# Side-chain swaps in a nanobody against a DUF6894 protein

The nanobody covers a surface of the Brevundimonas DUF6894 domain-containing protein where strands lie beside a glutamate-rich helical face. Nothing here was measured in a laboratory: structures and outcomes alike are computed.

Target: MATYDFILSGVDAEMSLEGAASTDAEAWREAILFLSEMLREKPVREGGAFSLQIIVRNEGREICRVGASAH

Starting nanobody: EVQLVESGGGLVQPGGSLTLSCAASGSVNSNFYYAWYRQAPGKKRELVAGITPSDFPLMMDSVKGRFTISRDNAKNSVYLQMNSLRAEDTAVYYCAADDVDEDGDWYWGQGTLVTVSS

In silico complex, binder last:
């Protein structure tokens, strides 16, 4: 198990969360799931244009970036 | 339909501990995403911790090492263990859930108040 940082932006303040995963591929998949939940929670409730992004890092090294936006 | 009921809030001194519980009932299954949010007076509701259907916990940086999220699918319950509490943790804590297999809005509990004060 390795520790990954999930950096969520596009809400009020940028926030960093921590999760443990066995592989980069697992962390990537969990970021996609987390993004989908945040999209359903924030953009649907607030409406209008949005931009939401999660950056996944392992000890400072960027694994992936996932995001969604609507204009 | 799903109902979420939070419990475990209360008044506690700085450095103290509380365990929040959230019982889910109704059409509940193991594919639910659960989260704890909190809202302090005059502030926006913020995510504290989440736990995915694959039992993957995500913890806000400011509470990591102090708070732990867990779930018990046999009891349809989610827990937030809060240790080393600080005054800035004072807020109403909400349990929230989303069925990842269904279209629809998230489910929210009514909240449980946590006050950290001398």
């Amino acid at each position: 198990m390795a520790t990954y940082d999930f950096i969520l932006s596009g809400v009020d303040a940028e926030m960093s969360l921590e999760g443990a995963a066995s592989t980069d591929a697992e962390a990537w998949r969990e970021a996609i799931l987390f993004l989908s939940e945040m999209l359903r929670e924030k953009p649907v409730r607030e409406g209008g244009a949005f931009s939401l992004q999660i950056i996944v890092r392992n000890e400072g090294r960027e694994i992936c970036r996932v995001g969604a936006s609507a204009h | 339909e799903v109902q979420l009921v939070e419990s475990g809030g209360g008044l506690v001194q700085p450095g103290g501990s509380l365990t929040l519980s959230c019982a889910a009932s109704g059409s509940v299954n193991s594919n639910f995403y659960y989260a704890w949010y909190r809202q302090a007076p005059g502030k926006k509701r913020e995510l504290v911790a989440g736990i995915t259907p694959s039992d993957f916990p995500l913890m806000m940086d400011s509470v990591k090492g102090r708070f732990t999220i867990s779930r018990d699918n046999a009891k349809n319950s989610v827990y937030l263990q809060m240790n080393s509490l600080r005054a800035e943790d004072t807020a109403v804590y909400y349990c929230a859930a989303d069925d990842v297999d269904e279209d629809g809005d998230w489910y929210w509990g009514q909240g449980t108040l946590v006050t950290v004060s001398s």

Numbering is sequential along each chain, and residues belong to the binder unless marked as the target's. Each candidate is made from and compared with the incumbent, the best design so far.

## Y33K + P57S + D99Q

Problem: Do these swaps undermine what the starting design does well?

Solution: Yes, predicted binding falls. Tyr33 in CDR1 rests against target Glu37 and Met38, while Pro57 and Asp99 only graze the surface. The candidate has no reliable pose, and the blame cannot be divided.

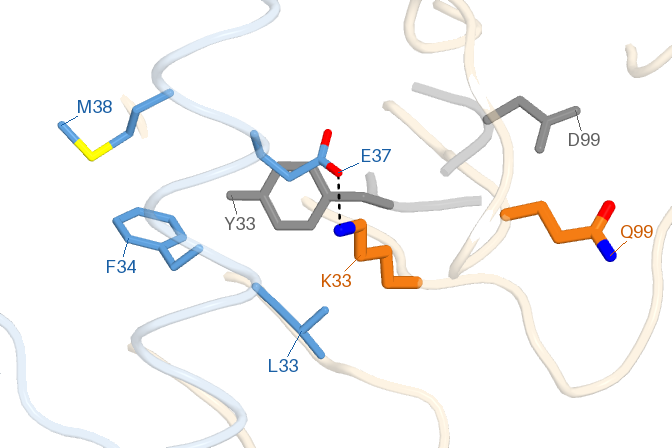
Y33K and D99Q near target Glu37 and Met38, with old side chains gray, new ones orange and target residues blue. Throughout, dashed lines are the polar contacts of just the one model drawn; only those that persist from model to model count as bonds in the text.

## Y33R

Problem: Should Y33R be avoided?

Solution: Yes, predicted binding drops sharply, leaving no dependable pose. Arginine might seem a natural partner for target Glu37, but the charge apparently cannot replace a ring's packing.

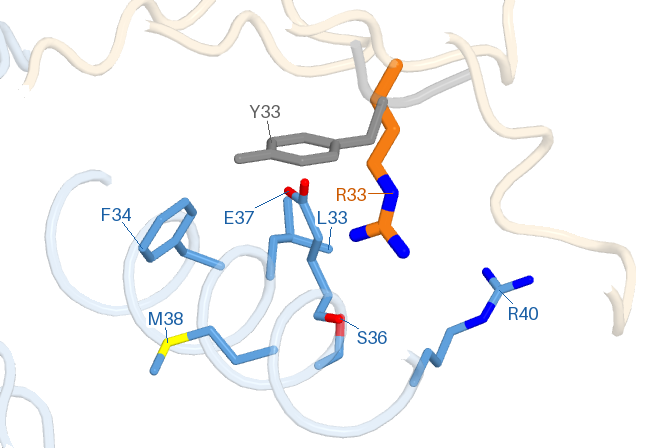
Y33R near target Phe34, Glu37 and Met38.

## F56L + E102M

Problem: Would this pair compromise the binder's hold?

Solution: Yes, the modelled hold weakens and its geometry becomes uncertain. Phe56 in CDR2 lies against target Phe6, Gly19, Ala20, Ala21 and Glu30, a patch leucine may cover poorly. Glu102, which makes a backbone hydrogen bond to target Arg40, changes too.

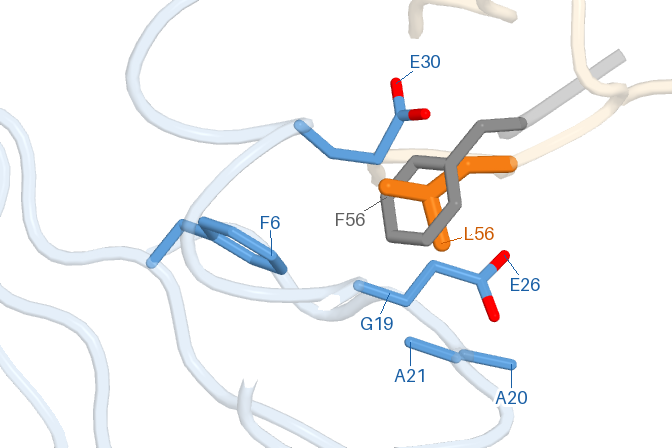
F56L near target Phe6, Ala20 and Glu30.

## S54G + F56I

Problem: Does this pair undercut the incumbent?

Solution: Yes, expected binding is weaker, with no trustworthy placement. Glycine removes Ser54's hydroxyl, a hydrogen-bond partner for target Glu30, and isoleucine replaces Phe56's flat ring. Either loss could matter.

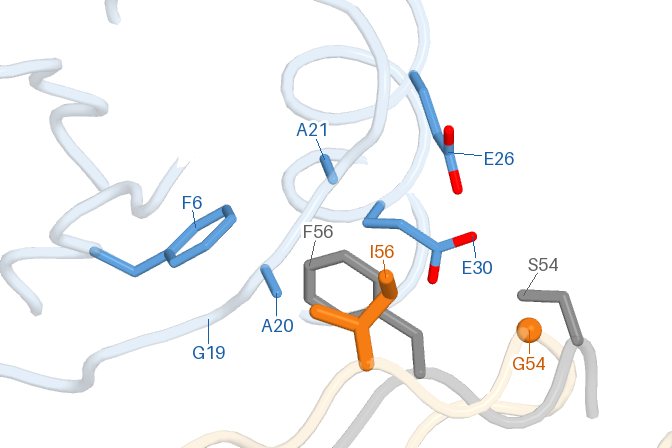
S54G and F56I near target Phe6 and Glu30.

## Y33F

Problem: Is Y33F a swap to avoid?

Solution: No, it boosts predicted binding and becomes the incumbent. Without its hydroxyl, the ring keeps target Glu37 but loses target Met38. Thr52 and Pro53 gain packing against target Leu33, while Met60 leaves target Met15. These shifts do not clearly explain the gain.

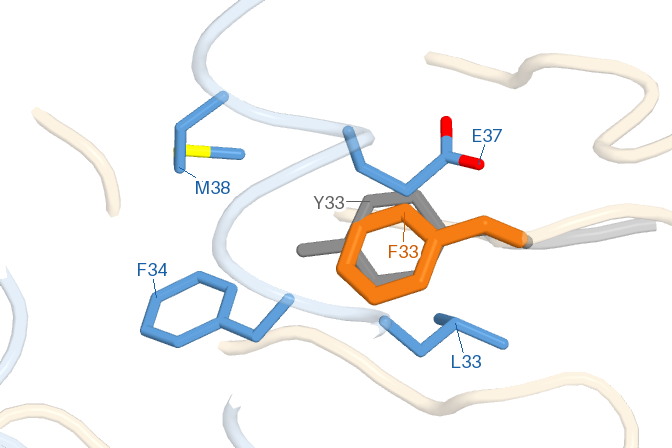
Y33F near target Leu33, Glu37 and Met38.

## F33M

Problem: Would F33M loosen the hold?

Solution: Yes, severely, in the prediction. Phe33 lies against target Glu37, whereas the methionine candidate finds no convincing pose. Hydrophobicity alone seems insufficient without a rigid ring.

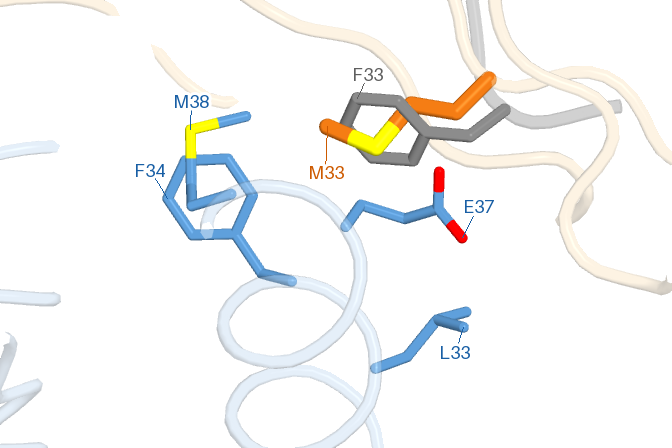
F33M near target Phe34 and Glu37.

## F33Y + D98R + W106Y

Problem: Does this trio undermine the incumbent?

Solution: Yes, computed binding is far worse and the pose unresolved. In CDR3, Asp98 forms a salt bridge with target Arg40, and Trp106 spans target Glu37, Met38, Arg40 and Glu41. Charge reversal and a smaller ring plausibly hurt there, though neither is separated from Tyr33's return.

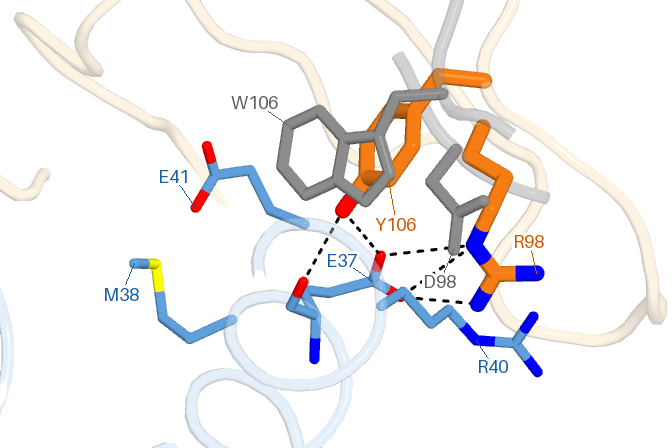
D98R and W106Y near target Glu37 and Arg40.

## D99G + E102D + D105N

Problem: Should these CDR3 swaps be avoided?

Solution: Not necessarily; they are predicted to be neutral, so the incumbent stays. Positions 99 and 102 lose touch with target Arg40, Asn105 replaces a salt bridge to target Arg45 with packing, and contacts with target Leu33 lapse. These interactions appear dispensable.

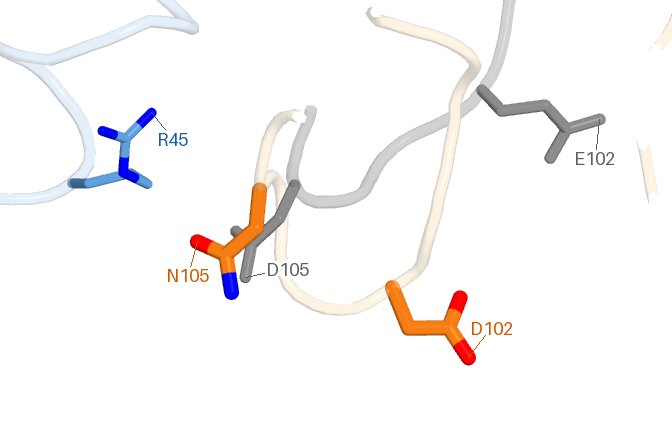
E102D and D105N with target Arg45.

## D105F

Problem: Would D105F compromise the hold?

Solution: Unlikely; the modelled hold stays about the same, and the swap is not kept. Phenylalanine only brushes target Arg45, again suggesting that Asp105's salt bridge contributes little.

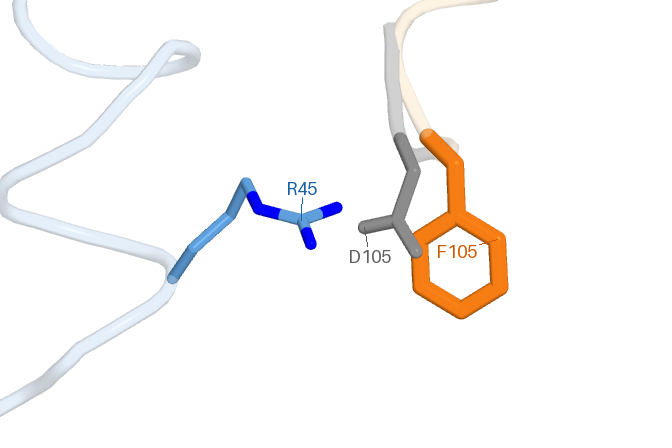
D105F with target Arg45.

## F56R + M59Y + D98R

Problem: Do these swaps erode the incumbent's strengths?

Solution: Yes, predicted binding falls steeply, without a credible pose. Arginines replace both the Phe56 ring and Asp98, the acidic partner of target Arg40. Met59 bonds to target Glu18 through backbone atoms, which tyrosine also has, so the arginines are likelier culprits.

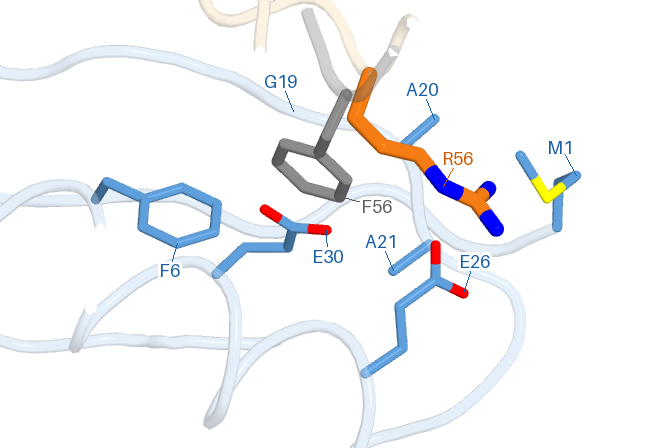
F56R, laid onto the earlier design's pose, near target Phe6 and Glu30.

## P53L + E102S

Problem: Should this pair be avoided?

Solution: No, computed binding improves, and both swaps carry forward. Ser102 keeps the backbone hydrogen bond to target Arg40, while positions 52 and 53 release target Leu33. Phe33 gains packing with target Met38, and Asp98 with target Arg40. The loops may settle better, but neither swap earns sole credit.

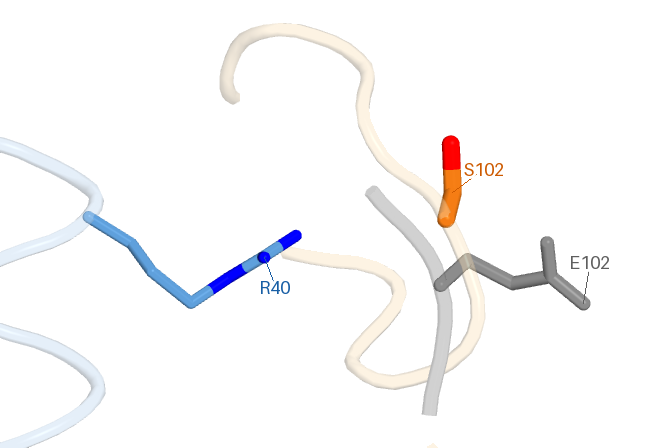
E102S with target Arg40.

## F33Y + D105F

Problem: Would this combination weaken the grip?

Solution: Yes, the predicted grip weakens. Tyr33 loses target Met38, although Phe105 now lies against target Arg40 and Val44, and Gly104 and Trp106 gain hydrogen bonds. Added contacts need not make a better design, and these leave the decline unexplained.

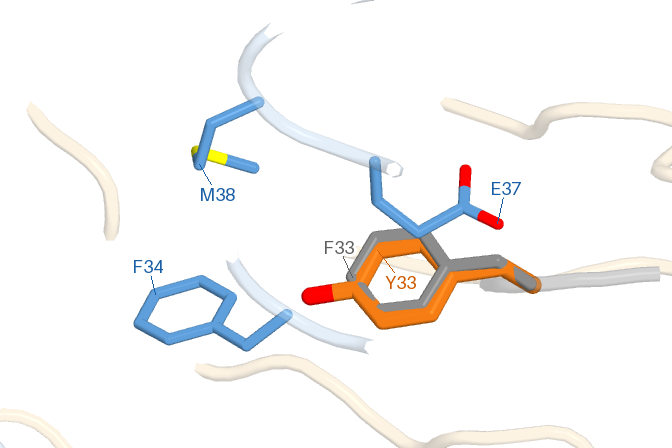
F33Y near target Glu37 and Met38.

## T52H + M59Y

Problem: Do these CDR2 swaps undermine the incumbent?

Solution: Yes, modelled binding declines. His52 touches target Leu33 and Glu37 but gives up threonine's hydrogen bond to target Glu30. Tyr59 preserves the backbone pairing with target Glu18, which points tentatively to position 52.

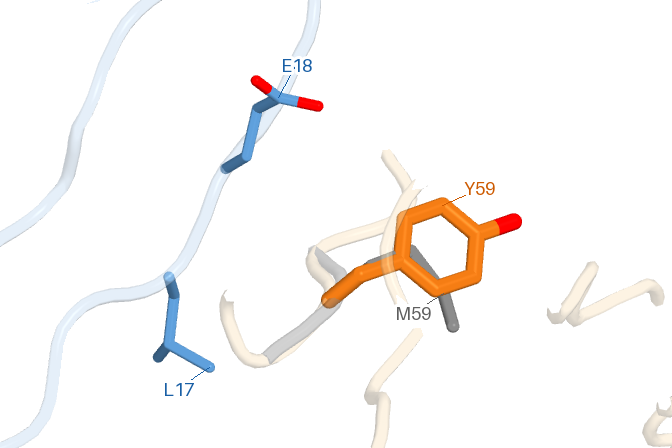
M59Y beside target Leu17 and Glu18.

## M59Y + D98N + W106Y

Problem: Is this trio best avoided?

Solution: Yes, expected binding drops greatly, and no reliable pose emerges. Asparagine resembles Asp98 in shape but cannot form its salt bridge with target Arg40, while tyrosine offers the helix less surface than Trp106. Either could matter, and M59Y may contribute.

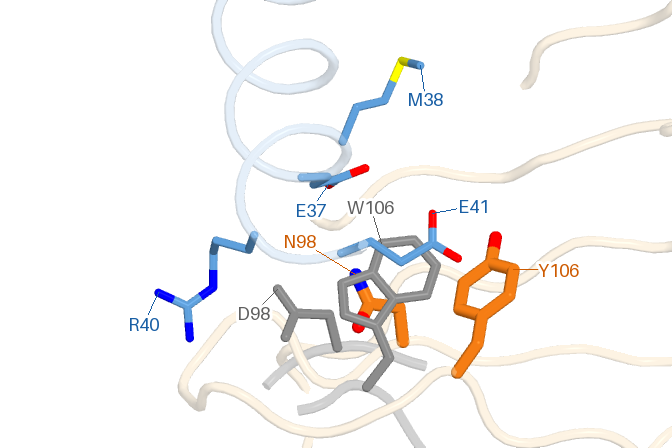
D98N and W106Y near target Arg40 and Glu41.

## F56N

Problem: Would F56N compromise the hold?

Solution: Yes, the predicted hold is far weaker. Asn56 makes a hydrogen bond to the backbone of target Ala20 but forfeits the ring's packing across strands and helix. A small polar side chain apparently cannot replace that coverage.

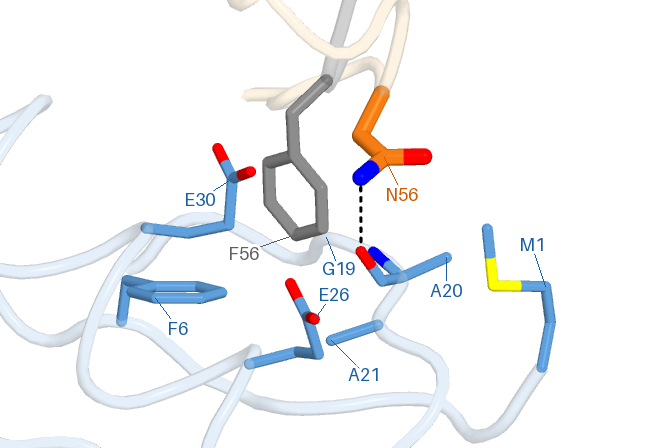
F56N near target Phe6, Gly19, Ala20 and Ala21.

## L58K

Problem: Does L58K undercut the incumbent?

Solution: Yes, computed binding worsens. This CDR2 lysine retains leucine's contacts with target Phe6, Leu17 and Phe34 and adds a salt bridge to target Glu30. Stripping water from a charge beside this oily patch probably costs more than the bridge repays.

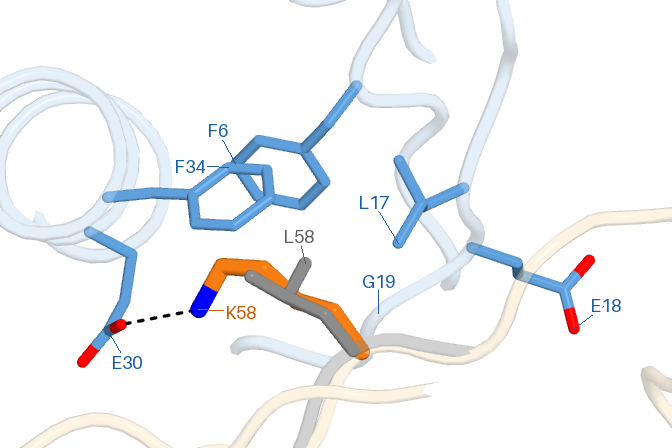
L58K near target Phe6, Leu17, Glu30 and Phe34.

## F33Y + T52S + D105M

Problem: Should this combination be avoided?

Solution: No, it raises predicted binding and becomes the incumbent. Ser52 keeps the hydrogen bond to target Glu30, and Gly104 gains a backbone bond to target Arg40. Tyr33 loses target Met38, and Met105 makes no lasting contact. The contacts do not reveal which swap helps.

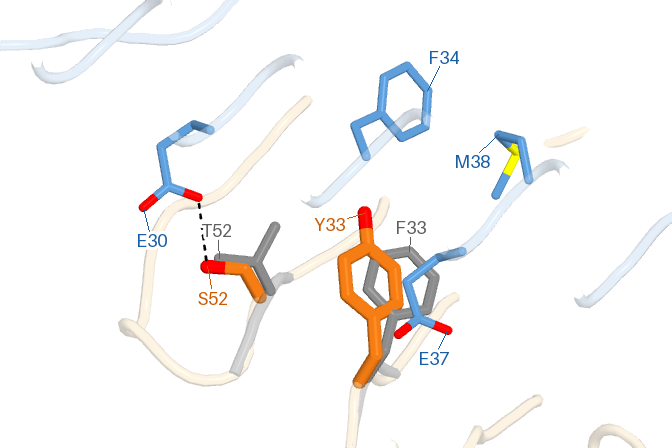
F33Y and T52S near target Glu30 and Glu37.

## M59Y + D98R

Problem: Would this pair loosen the hold?

Solution: Yes, the modelled hold suffers badly and the pose is uncertain. Arg98 would put a positive charge where aspartate pairs with target Arg40. Since Tyr59 can preserve its backbone bond, suspicion falls mainly on D98R.

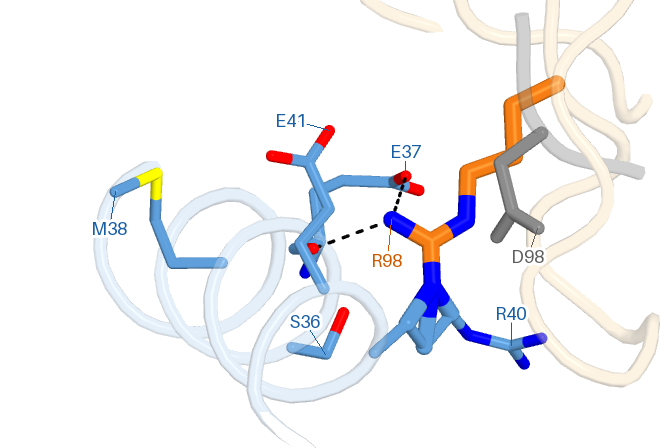
D98R near target Glu37 and Arg40.

## S54R + F56K

Problem: Does this pair undermine the incumbent?

Solution: Yes, predicted binding is much poorer, with no settled placement. Ser54 only skims target Glu30 and Leu33, so losing Phe56's packing is the likelier cause. Nearby target glutamates do not seem to make positive charges a substitute.

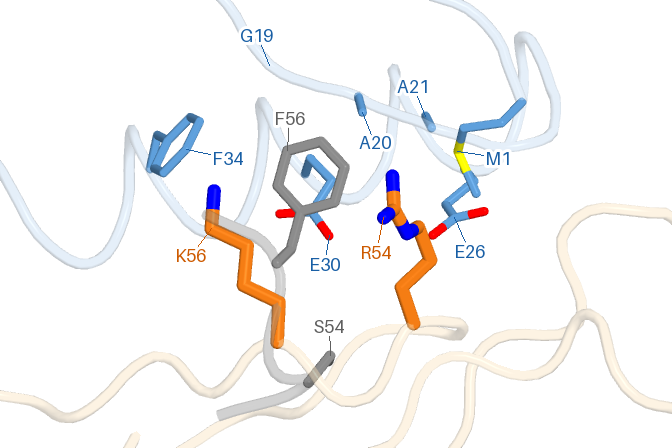
S54R and F56K near target Glu26 and Glu30.

## What this target wants

The best design is the F33Y + T52S + D105M candidate, which differs from the start by T52S + P53L + E102S + D105M. Its predicted binding is far better than the start's, with moderate confidence in the interface.

Final nanobody: EVQLVESGGGLVQPGGSLTLSCAASGSVNSNFYYAWYRQAPGKKRELVAGISLSDFPLMMDSVKGRFTISRDNAKNSVYLQMNSLRAEDTAVYYCAADDVDSDGMWYWGQGTLVTVSS

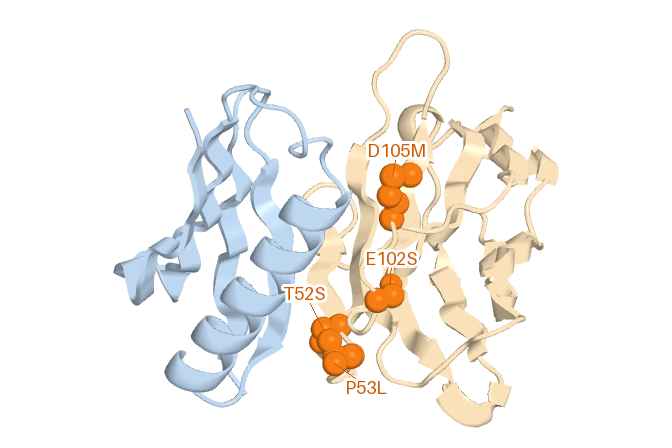
The final complex, with the target pale blue, the binder pale orange and side chains that differ from the start as orange spheres.

Where the target's strands meet its helix, the predictions favor an aromatic Phe56, a nonpolar Leu58, and serine or threonine at 52 to reach target Glu30. Along the helix they favor phenylalanine or tyrosine at 33, an acidic Asp98 facing target Arg40, and the broad ring of Trp106. The evidence for positions 52, 98 and 106 comes only from combined swaps.

The model also pairs the backbones of Met59 and Asp61 with target Glu18 and Ser16, and sets framework Leu47 against target Met15, Leu17 and Phe34. Positions 99, 102 and 105 appear more tolerant of change.

The predictions discourage removing the rings at 33 and 56, or placing lysine or arginine at 33, 56, 58 or 98 simply because the target is acidic. On this surface they favor close packing over added positive charge.